The target was the nicotinamide-nucleotide amidohydrolase PncC from Rhodobacterales.

Target sequence: MTALLAPRILERAKAQGKTVTCAESCTGGMVAAALTDIAGSSAIFERGFVTYSNTAKQDMLGVLPDTLQTFGAVSEEVAREMANGARQAAKSDIAVAISGIAGPGGSEHKPEGRVCFALATAQGTHTETIEFGALGRAQVRNKAKDHALSLILSAL

Starting minibinder: MLEALERAKERLEERYLAAKDRGETDDAERLWRELTQAFRLIVEVERLAVEFARDPSPANRERYERALERAERELERFLAGQ

Computed backbone of the complex, before any changes:
Amino acid sequence: MTALLAPRILERAKAQGKTVTCAESCTGGMVAAALTDIAGSSAIFERGFVTYSNTAKQDMLGVLPDTLQTFGAVSEEVAREMANGARQAAKSDIAVAISGIAGPGGSEHKPEGRVCFALATAQGTHTETIEFGALGRAQVRNKAKDHALSLILSAL
Amino acid sequence: MLEALERAKERLEERYLAAKDRGETDDAERLWRELTQAFRLIVEVERLAVEFARDPSPANRERYERALERAERELERFLAGQ
């Protein structure tokens, strides 16, 4: 499925004159890499953000210290702020944010394989949480990447 | 099997995109809900497959097989509604 997502995103975003950005934590740049792997992707994707620390989320995307303190980095609340911040900073039509726990083991008293997503558009920002479970670090990261691409496609 | 579930989800995605292209808003919303459900069902099957592989007890086999049967049934139902 991954092979079809990025080309479809490029095709549809170009046809609609829309641009895309991403704010990645646990996926570490894999969403940006998947988008830029497609020739011509510069027409719809100028920049992405890899915010692997809480400081980076604050500095680059304007995530509020209180949100991080109250809910932790792996939360729909932080993912929402990451997506909104990325959309504003990139001046893009669509932003996806990913913050989760790829493993091994859990974090912040949250289980391995929990990944929070946000999709920001002009119509608003939607969030969700997917419990991938202990699939292994590589598999959790890959599936989170694919789901983030699916969310982008859903806005096109 | 997981490959068959993924192919069924791909067909739903194609229908979703086609409905969006035709401006069929109600159909597109229904198909997106079905895609979201299909995704969550496949994730559950994958998770239970890993648990069964790590601990091949009769209980874990049954949990995996039931999840797979449910996912197959639901995806077939989604595709039949087109």
């Amino acid at each position: 499925m991954t092979a079809l997502l990025a080309p479809r995103i490029l095709e549809r975003a170009k046809a609609q004159g829309k641009t895309v950005t991403c704010a990645e934590s646990c996926t570490g740049g894999m969403v940006a890499a998947a988008l830029t792997d497609i020739a011509g992707s510069s027409a719809i994707f100028e920049r992405g953000f890899v915010t692997y620390s809480n400081t980076a989320k604050q500095d680059m995307l304007g995530v509020l210290p209180d949100t991080l303190q109250t809910f932790g980095a792996v939360s729909e609340e932080v993912a929402r702020e990451m997506a909104n911040g990325a959309r504003q900073a990139a001046k893009s039509d669509i932003a996806v944010a990913i913050s989760g726990i790829a493993g091994p083991g859990g974090s912040e008293h949250k289980p391995e394989g929990r990944v929070c997503f946000a999709l920001a558009t002009a119509q608003g920002t939607h969030t969700e949480t997917i419990e991938f479970g202990a699939l292994g670090r590589a598999q959790v990261r890959n599936k989170a990447k694919d789901h983030a691409l699916s969310l982008i496609l859903s806005a096109l | 099997m997981l490959e068959a579930l993924e192919r069924a989800k791909e067909r739903l995605e194609e229908r979703y995109l086609a409905a969006k292209d035709r401006g069929e808003t109600d159909d597109a919303e229904r198909l997106w809900r079905e895609l979201t459900q299909a995704f969550r069902l496949i994730v559950e099957v994958e998770r239970l497959a890993v648990e069964f592989a790590r601990d091949p007890s009769p209980a874990n086999r049954e949990r995996y097989e039931r999840a797979l049967e449910r996912a197959e049934r639901e995806l077939e139902r989604f595709l039949a509604g087109q």

All structures and binding effects here were computed, not measured, and may be mistaken.

## Mutant 1: D21→P, R40→E

Both swaps replaced binder residues that formed salt bridges, D21 with target R12 and R40 with target E128. Predicted affinity decreased sharply from the starting design, and no reliable binding pose emerged. Proline may have disturbed the binder's first helix, while glutamate may have repelled E128.

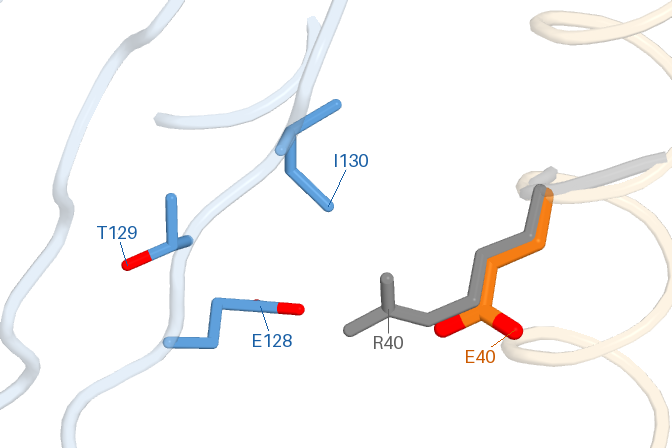
R40→E overlaid on the starting pose near target E128, T129 and I130, with the old side chain gray, the new one orange and target residues blue. Here and below, any dashes link polar atoms that lie close in one sampled model; the text follows the consensus of the predictions, so the two can differ.

## Mutant 2: V50→A, E51→R

In the binder's second helix, V50 grazed target A134 and L135, while E51 had no stable partner. The mutant ranked far worse than the start and could not be placed with confidence. Such sparse contacts did not explain the loss.

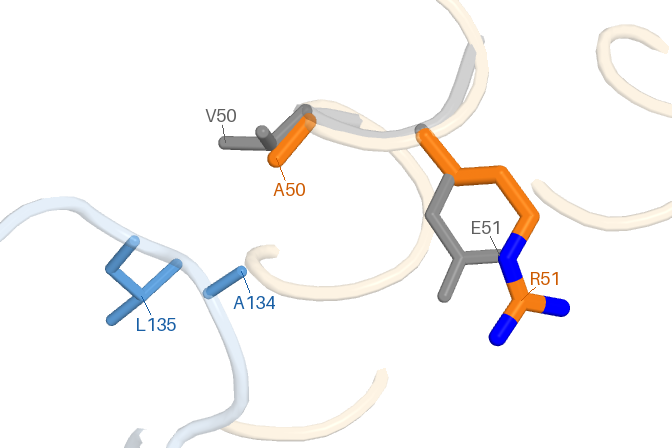
V50→A and E51→R overlaid on the starting pose near target A134 and L135.

## Mutant 3: Y16→L, V43→D, S57→D

Binder Y16 hydrogen-bonded to the backbone of target S154, V43 rested against target F132, and the loop residue S57 made no lasting contact. Together the swaps were predicted to be strongly deleterious, leaving the pose uncertain. Burying a charge beside F132 was a plausible cost, though no swap was tested alone.

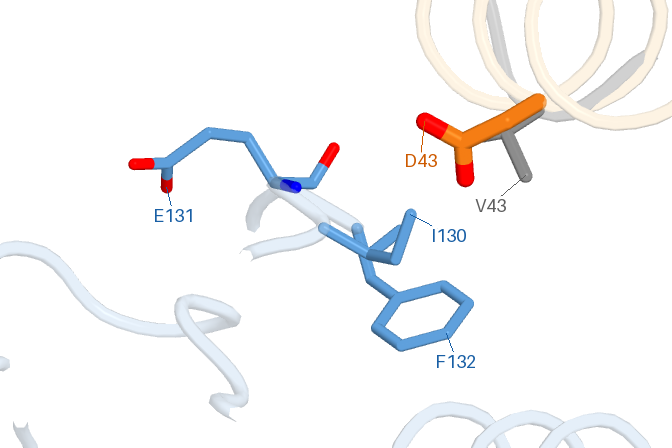
V43→D overlaid on the starting pose near target I130, E131 and F132.

## Mutant 4: Y16→T, F39→M

Binder F39 nestled among target I130, F132 and H147, while Y16 bonded to the backbone of target S154. This mutant scored below the start, with no dependable pose. Flexible methionine and short threonine may have covered these surfaces less well than the two aromatic rings.

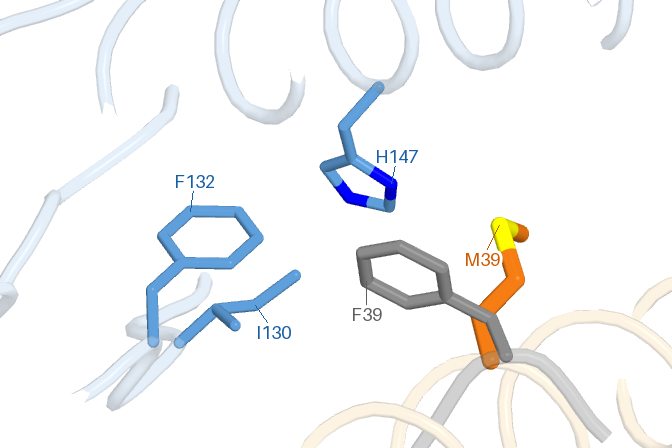
F39→M with target I130, F132 and H147.

## Mutant 5: D21→H, R40→G

These swaps again replaced the binder's salt-bridge partners for target R12 and E128. They were predicted to destabilize the complex greatly, and the binder's position was unresolved. Losing both complementary charges could have contributed, as could glycine's tendency to loosen a helix.

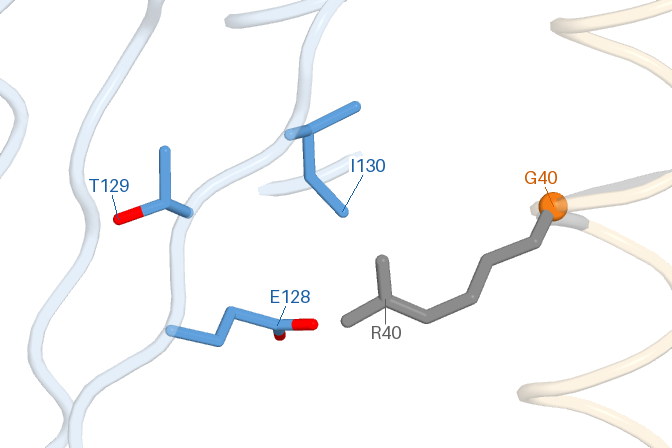
R40→G overlaid on the starting pose near target E128, T129 and I130.

## Mutant 6: E46→F, R54→I

Binder E46 lay against target K143 in a salt bridge, and R54 hydrogen-bonded to the backbone of target A134. A large decrease in predicted affinity followed, with no trustworthy pose. The likely reason was that neither hydrophobic side chain could supply those polar interactions.

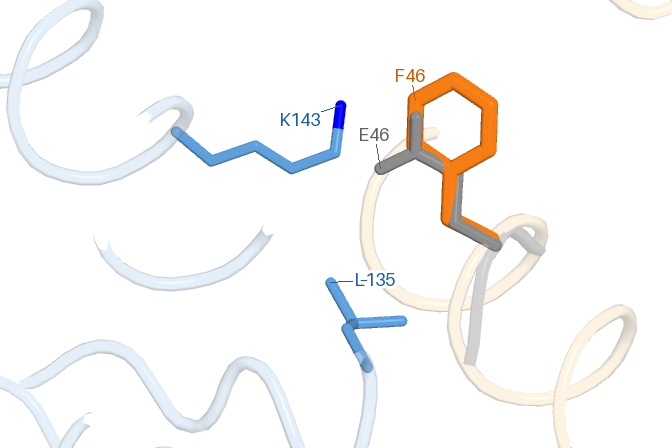
E46→F overlaid on the starting pose near target L135 and K143.

## Mutant 7: L17→A, V50→I

Binder L17 leaned on target R12 and L153, whereas V50 only brushed target A134 and L135. The pair scored far below the start, and the new contacts could not be assigned. Alanine was probably too short to replace leucine's packing, although the added bulk at position 50 may also have mattered.

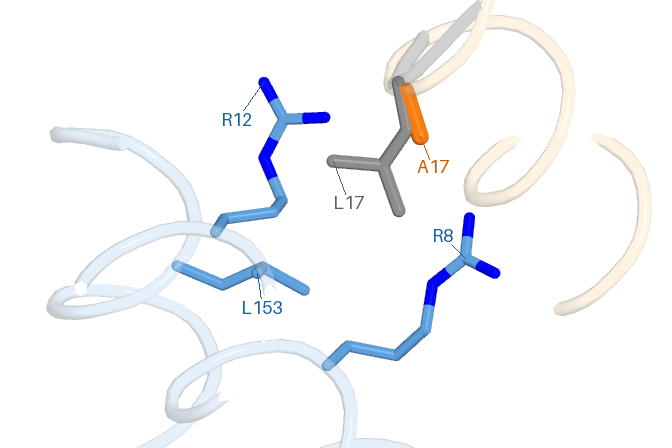
L17→A overlaid on the starting pose near target R8, R12 and L153.

## Mutant 8: K20→W, R40→S

Binder K20 hydrogen-bonded to the backbones of target S154 and L156, despite lying near the positive target R12. Binder R40 paired with target E128. The mutant ranked far worse and had no clear pose, so the start remained the current lead. Any relief of repulsion was perhaps outweighed by lost polar contacts or tryptophan's bulk.

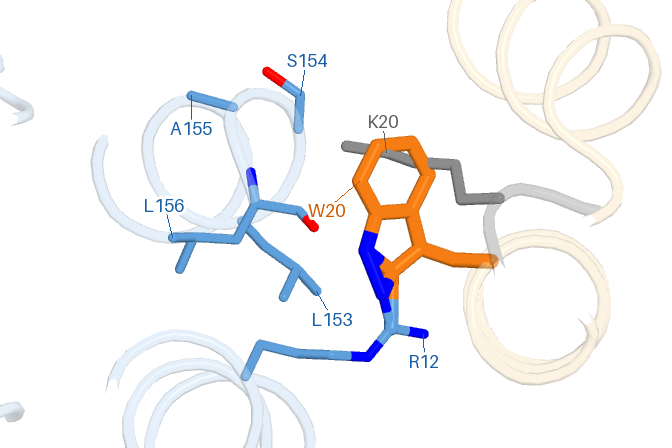
K20→W with target R12, L153, S154, A155 and L156.

## Mutant 9: E13→L, R40→K

Binder E13 lay against target M1, and R40 formed its salt bridge with target E128. Predicted affinity increased greatly, making this mutant the current lead.

L13 now met target L153, while K40 only skimmed target E128 and I130. Elsewhere, binder R47 gained packing against target E131 and a hydrogen bond to its backbone, and binder E46 lost its close packing with target K143. The new hydrophobic contact between leucines was a likely benefit, but the swaps were not separated. A firm salt bridge at position 40 appeared dispensable, at least with the positive charge retained.

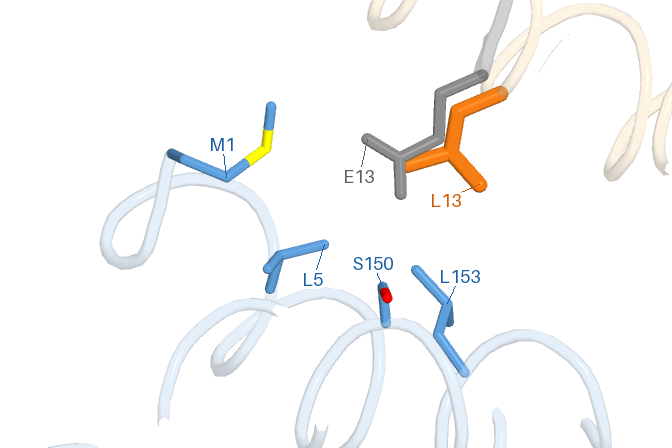
E13→L with target M1, L5, S150 and L153.

## Mutant 10: L13→M, A49→G, V50→A

In the current lead, L13 touched target L153, V50 rested on target A134, and A49 had no regular partner. The mutant scored above that lead, and all three swaps were carried forward.

M13 reached target S150 as well as L153. G49 made no lasting contact, A50 just grazed target A134 and L135, and binder E10 lost contact with target M1. Methionine's longer, flexible chain may have fitted the target helix better, though its contribution was not isolated. Since V50→A was tolerated here, E51→R became the likelier problem in mutant 2.

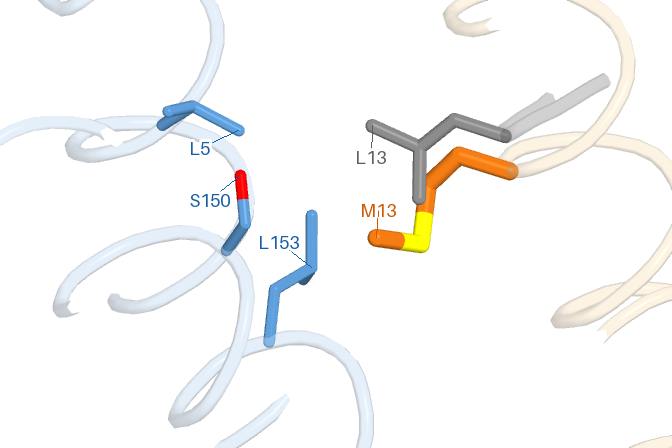
L13→M with target L5, S150 and L153.

## Mutant 11: W32→S, F39→A

Binder W32 covered target S154, and F39 sat against target I130, F132 and H147. Shrinking both was predicted to destabilize the complex severely.

S32 had no stable contact, and A39 kept only a faint one with H147. Binder R47 lost its interactions with target E131 and F132, although E46 regained packing against target K143. The small side chains probably left bare the surfaces that the rings had buried.

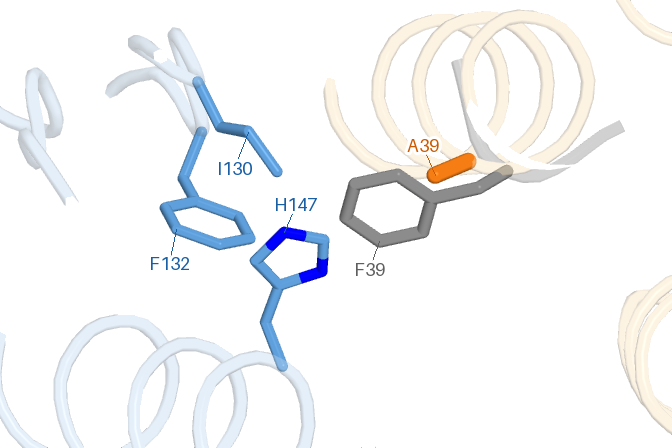
F39→A with target I130, F132 and H147.

## Mutant 12: Y16→F, L35→H

Binder Y16 lay against target S154 and hydrogen-bonded to its backbone, while L35 had no consistent target contact. The swaps were predicted to be beneficial, and both passed into the current lead.

F16 still rested on S154, and H35 gained no partner. This suggested that the ring at position 16 mattered more than its hydroxyl. No new contact explained the gain, however, and either swap could have been responsible.

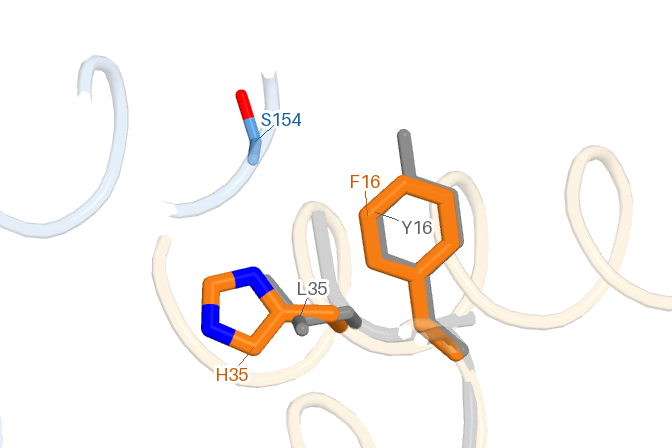
Y16→F and L35→H with target S154.

## Mutant 13: K40→F, V43→Y

Binder K40 lightly touched target I130, and V43 fitted against target I130 and F132. With rings at both positions, the mutant ranked far worse than the current lead.

F40 pressed on I130, Y43 retained valine's partners, and binder K20 gained a hydrogen bond to the backbone of target L156. Binder R47, however, lost its bond to the backbone of target E131. The rings may have crowded this strand, or removing the positive charge may have been costly.

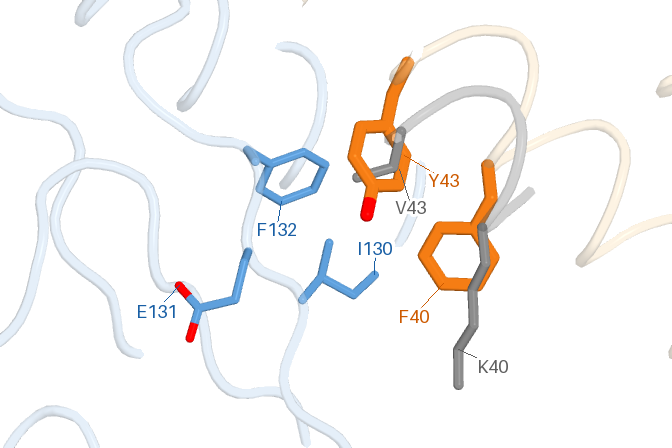
V43→Y and K40→F with target I130, E131 and F132.

## Mutant 14: F16→D, F39→R

Binder F16 contacted target S154, while F39 occupied the patch formed by target I130, F132 and H147. Predicted affinity decreased steeply.

D16 lost its contact, but R39 formed a salt bridge with target E128 and both touched and hydrogen-bonded to H147. Binder W32 gained contact with target L151, K20 moved away from target R12, and R47 lost its bond to target E131. The new interactions apparently could not compensate for the missing aromatic packing.

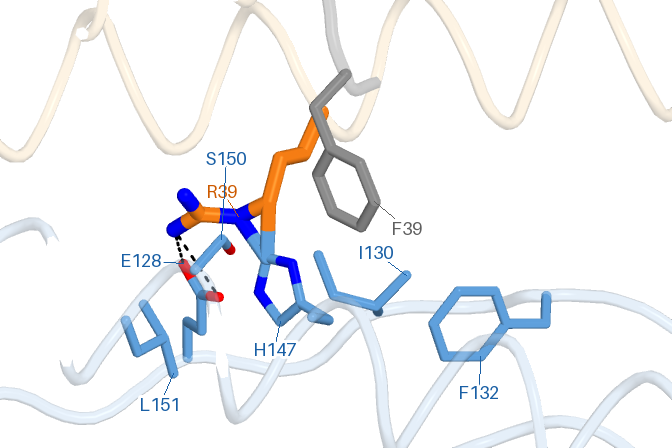
F39→R with target E128, I130, F132, H147, S150 and L151.

## Mutant 15: L17→K, V43→A, R54→F

Binder L17 touched target R12 and L153, V43 met target I130 and F132, and R54 bonded to the backbone of target A134. The combination was predicted to be highly deleterious and gave no reliable pose. Lysine may have repelled R12, alanine may have left a gap, and phenylalanine's side chain could not donate a hydrogen bond.

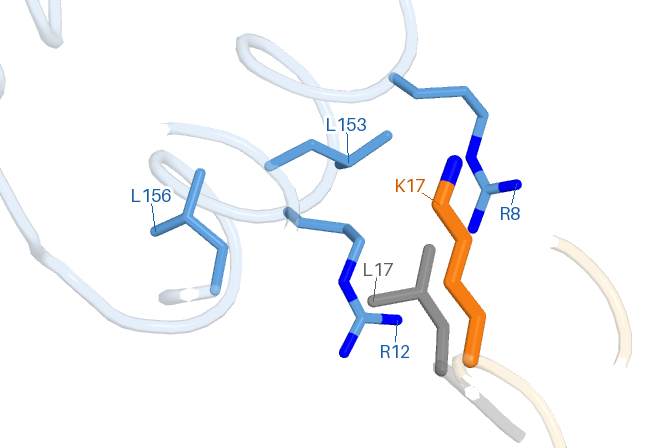
L17→K overlaid on the current lead's pose near target R8, R12, L153 and L156.

## Mutant 16: L17→V, K20→Q, V43→F

Binder L17 and K20 both lay near target R12, with L17 also touching target L153 and K20 bonding to the backbone of target S154. Binder V43 faced target I130 and F132. This mutant scored far below the current lead, and its placement was uncertain. Valine may have been too short at position 17 and phenylalanine too large at 43, while glutamine's role remained unknown.

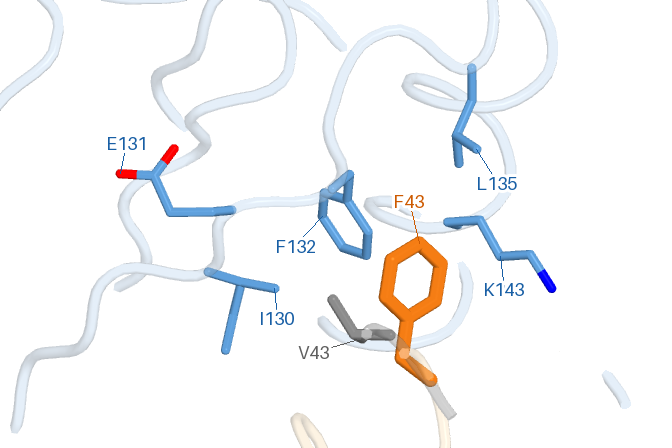
V43→F with target I130, E131, F132, L135 and K143.

## Mutant 17: E14→R, F16→L, F39→E

Binder E14 formed a salt bridge with target R8, F16 rested on target S154, and F39 contacted target I130, F132 and H147. The mutant ranked worse than the current lead.

R14 placed a positive charge near R8, L16 only brushed S154, and E39 scarcely reached F132 and H147. Binder K20 gained packing against target L156, but repulsion and the loss of both rings probably outweighed it.

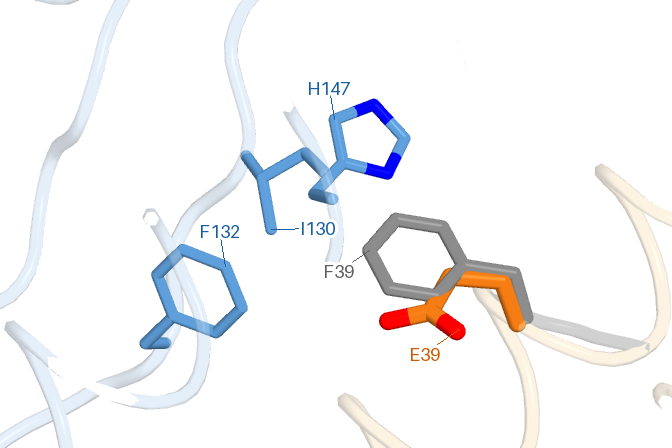
F39→E with target I130, F132 and H147.

## What the predictions favored

Mutant 12 was the best design overall, ranking far better than the start with a confidently predicted interface. It carried E13→M, Y16→F, L35→H, R40→K, A49→G and V50→A.

Final sequence: MLEALERAKERLMERFLAAKDRGETDDAERLWREHTQAFKLIVEVERLGAEFARDPSPANRERYERALERAERELERFLAGQ

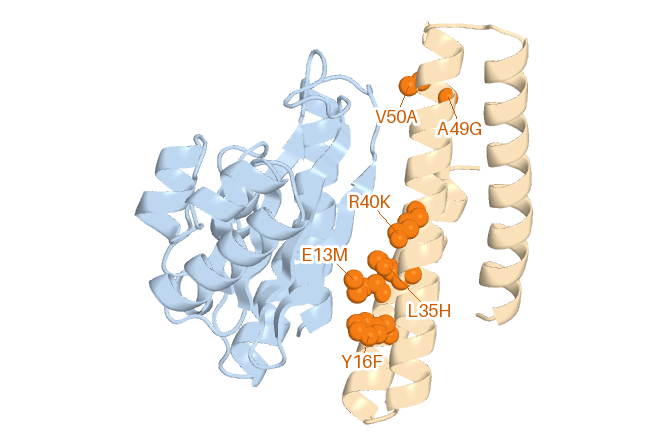
The final complex, with the target pale blue, the binder pale orange and side chains that differ from the start as orange spheres.

Because swaps always came in groups, preferences at single positions remained inferences. On the binder's first helix, the predictions favored hydrophobic side chains against target S150, L153 and S154: methionine or leucine at 13, an aromatic ring at 16 and leucine at 17. Around them, acidic E14 and D21 paired with target R8 and R12, and K20 bonded to the target backbone.

On the second helix, they favored W32 against target S154, phenylalanine at 39 against target I130, F132 and H147, and a compact valine beside it at 43. Binder E46 paired with target K143, R47 and R54 bonded to the backbones of target E131 and A134, and every lead kept a positive charge at 40.

The predictions disfavored mutants that shrank or charged the binder's residues at 16, 17, 39 or 43, put a large ring at 43, or stripped away the surrounding polar contacts.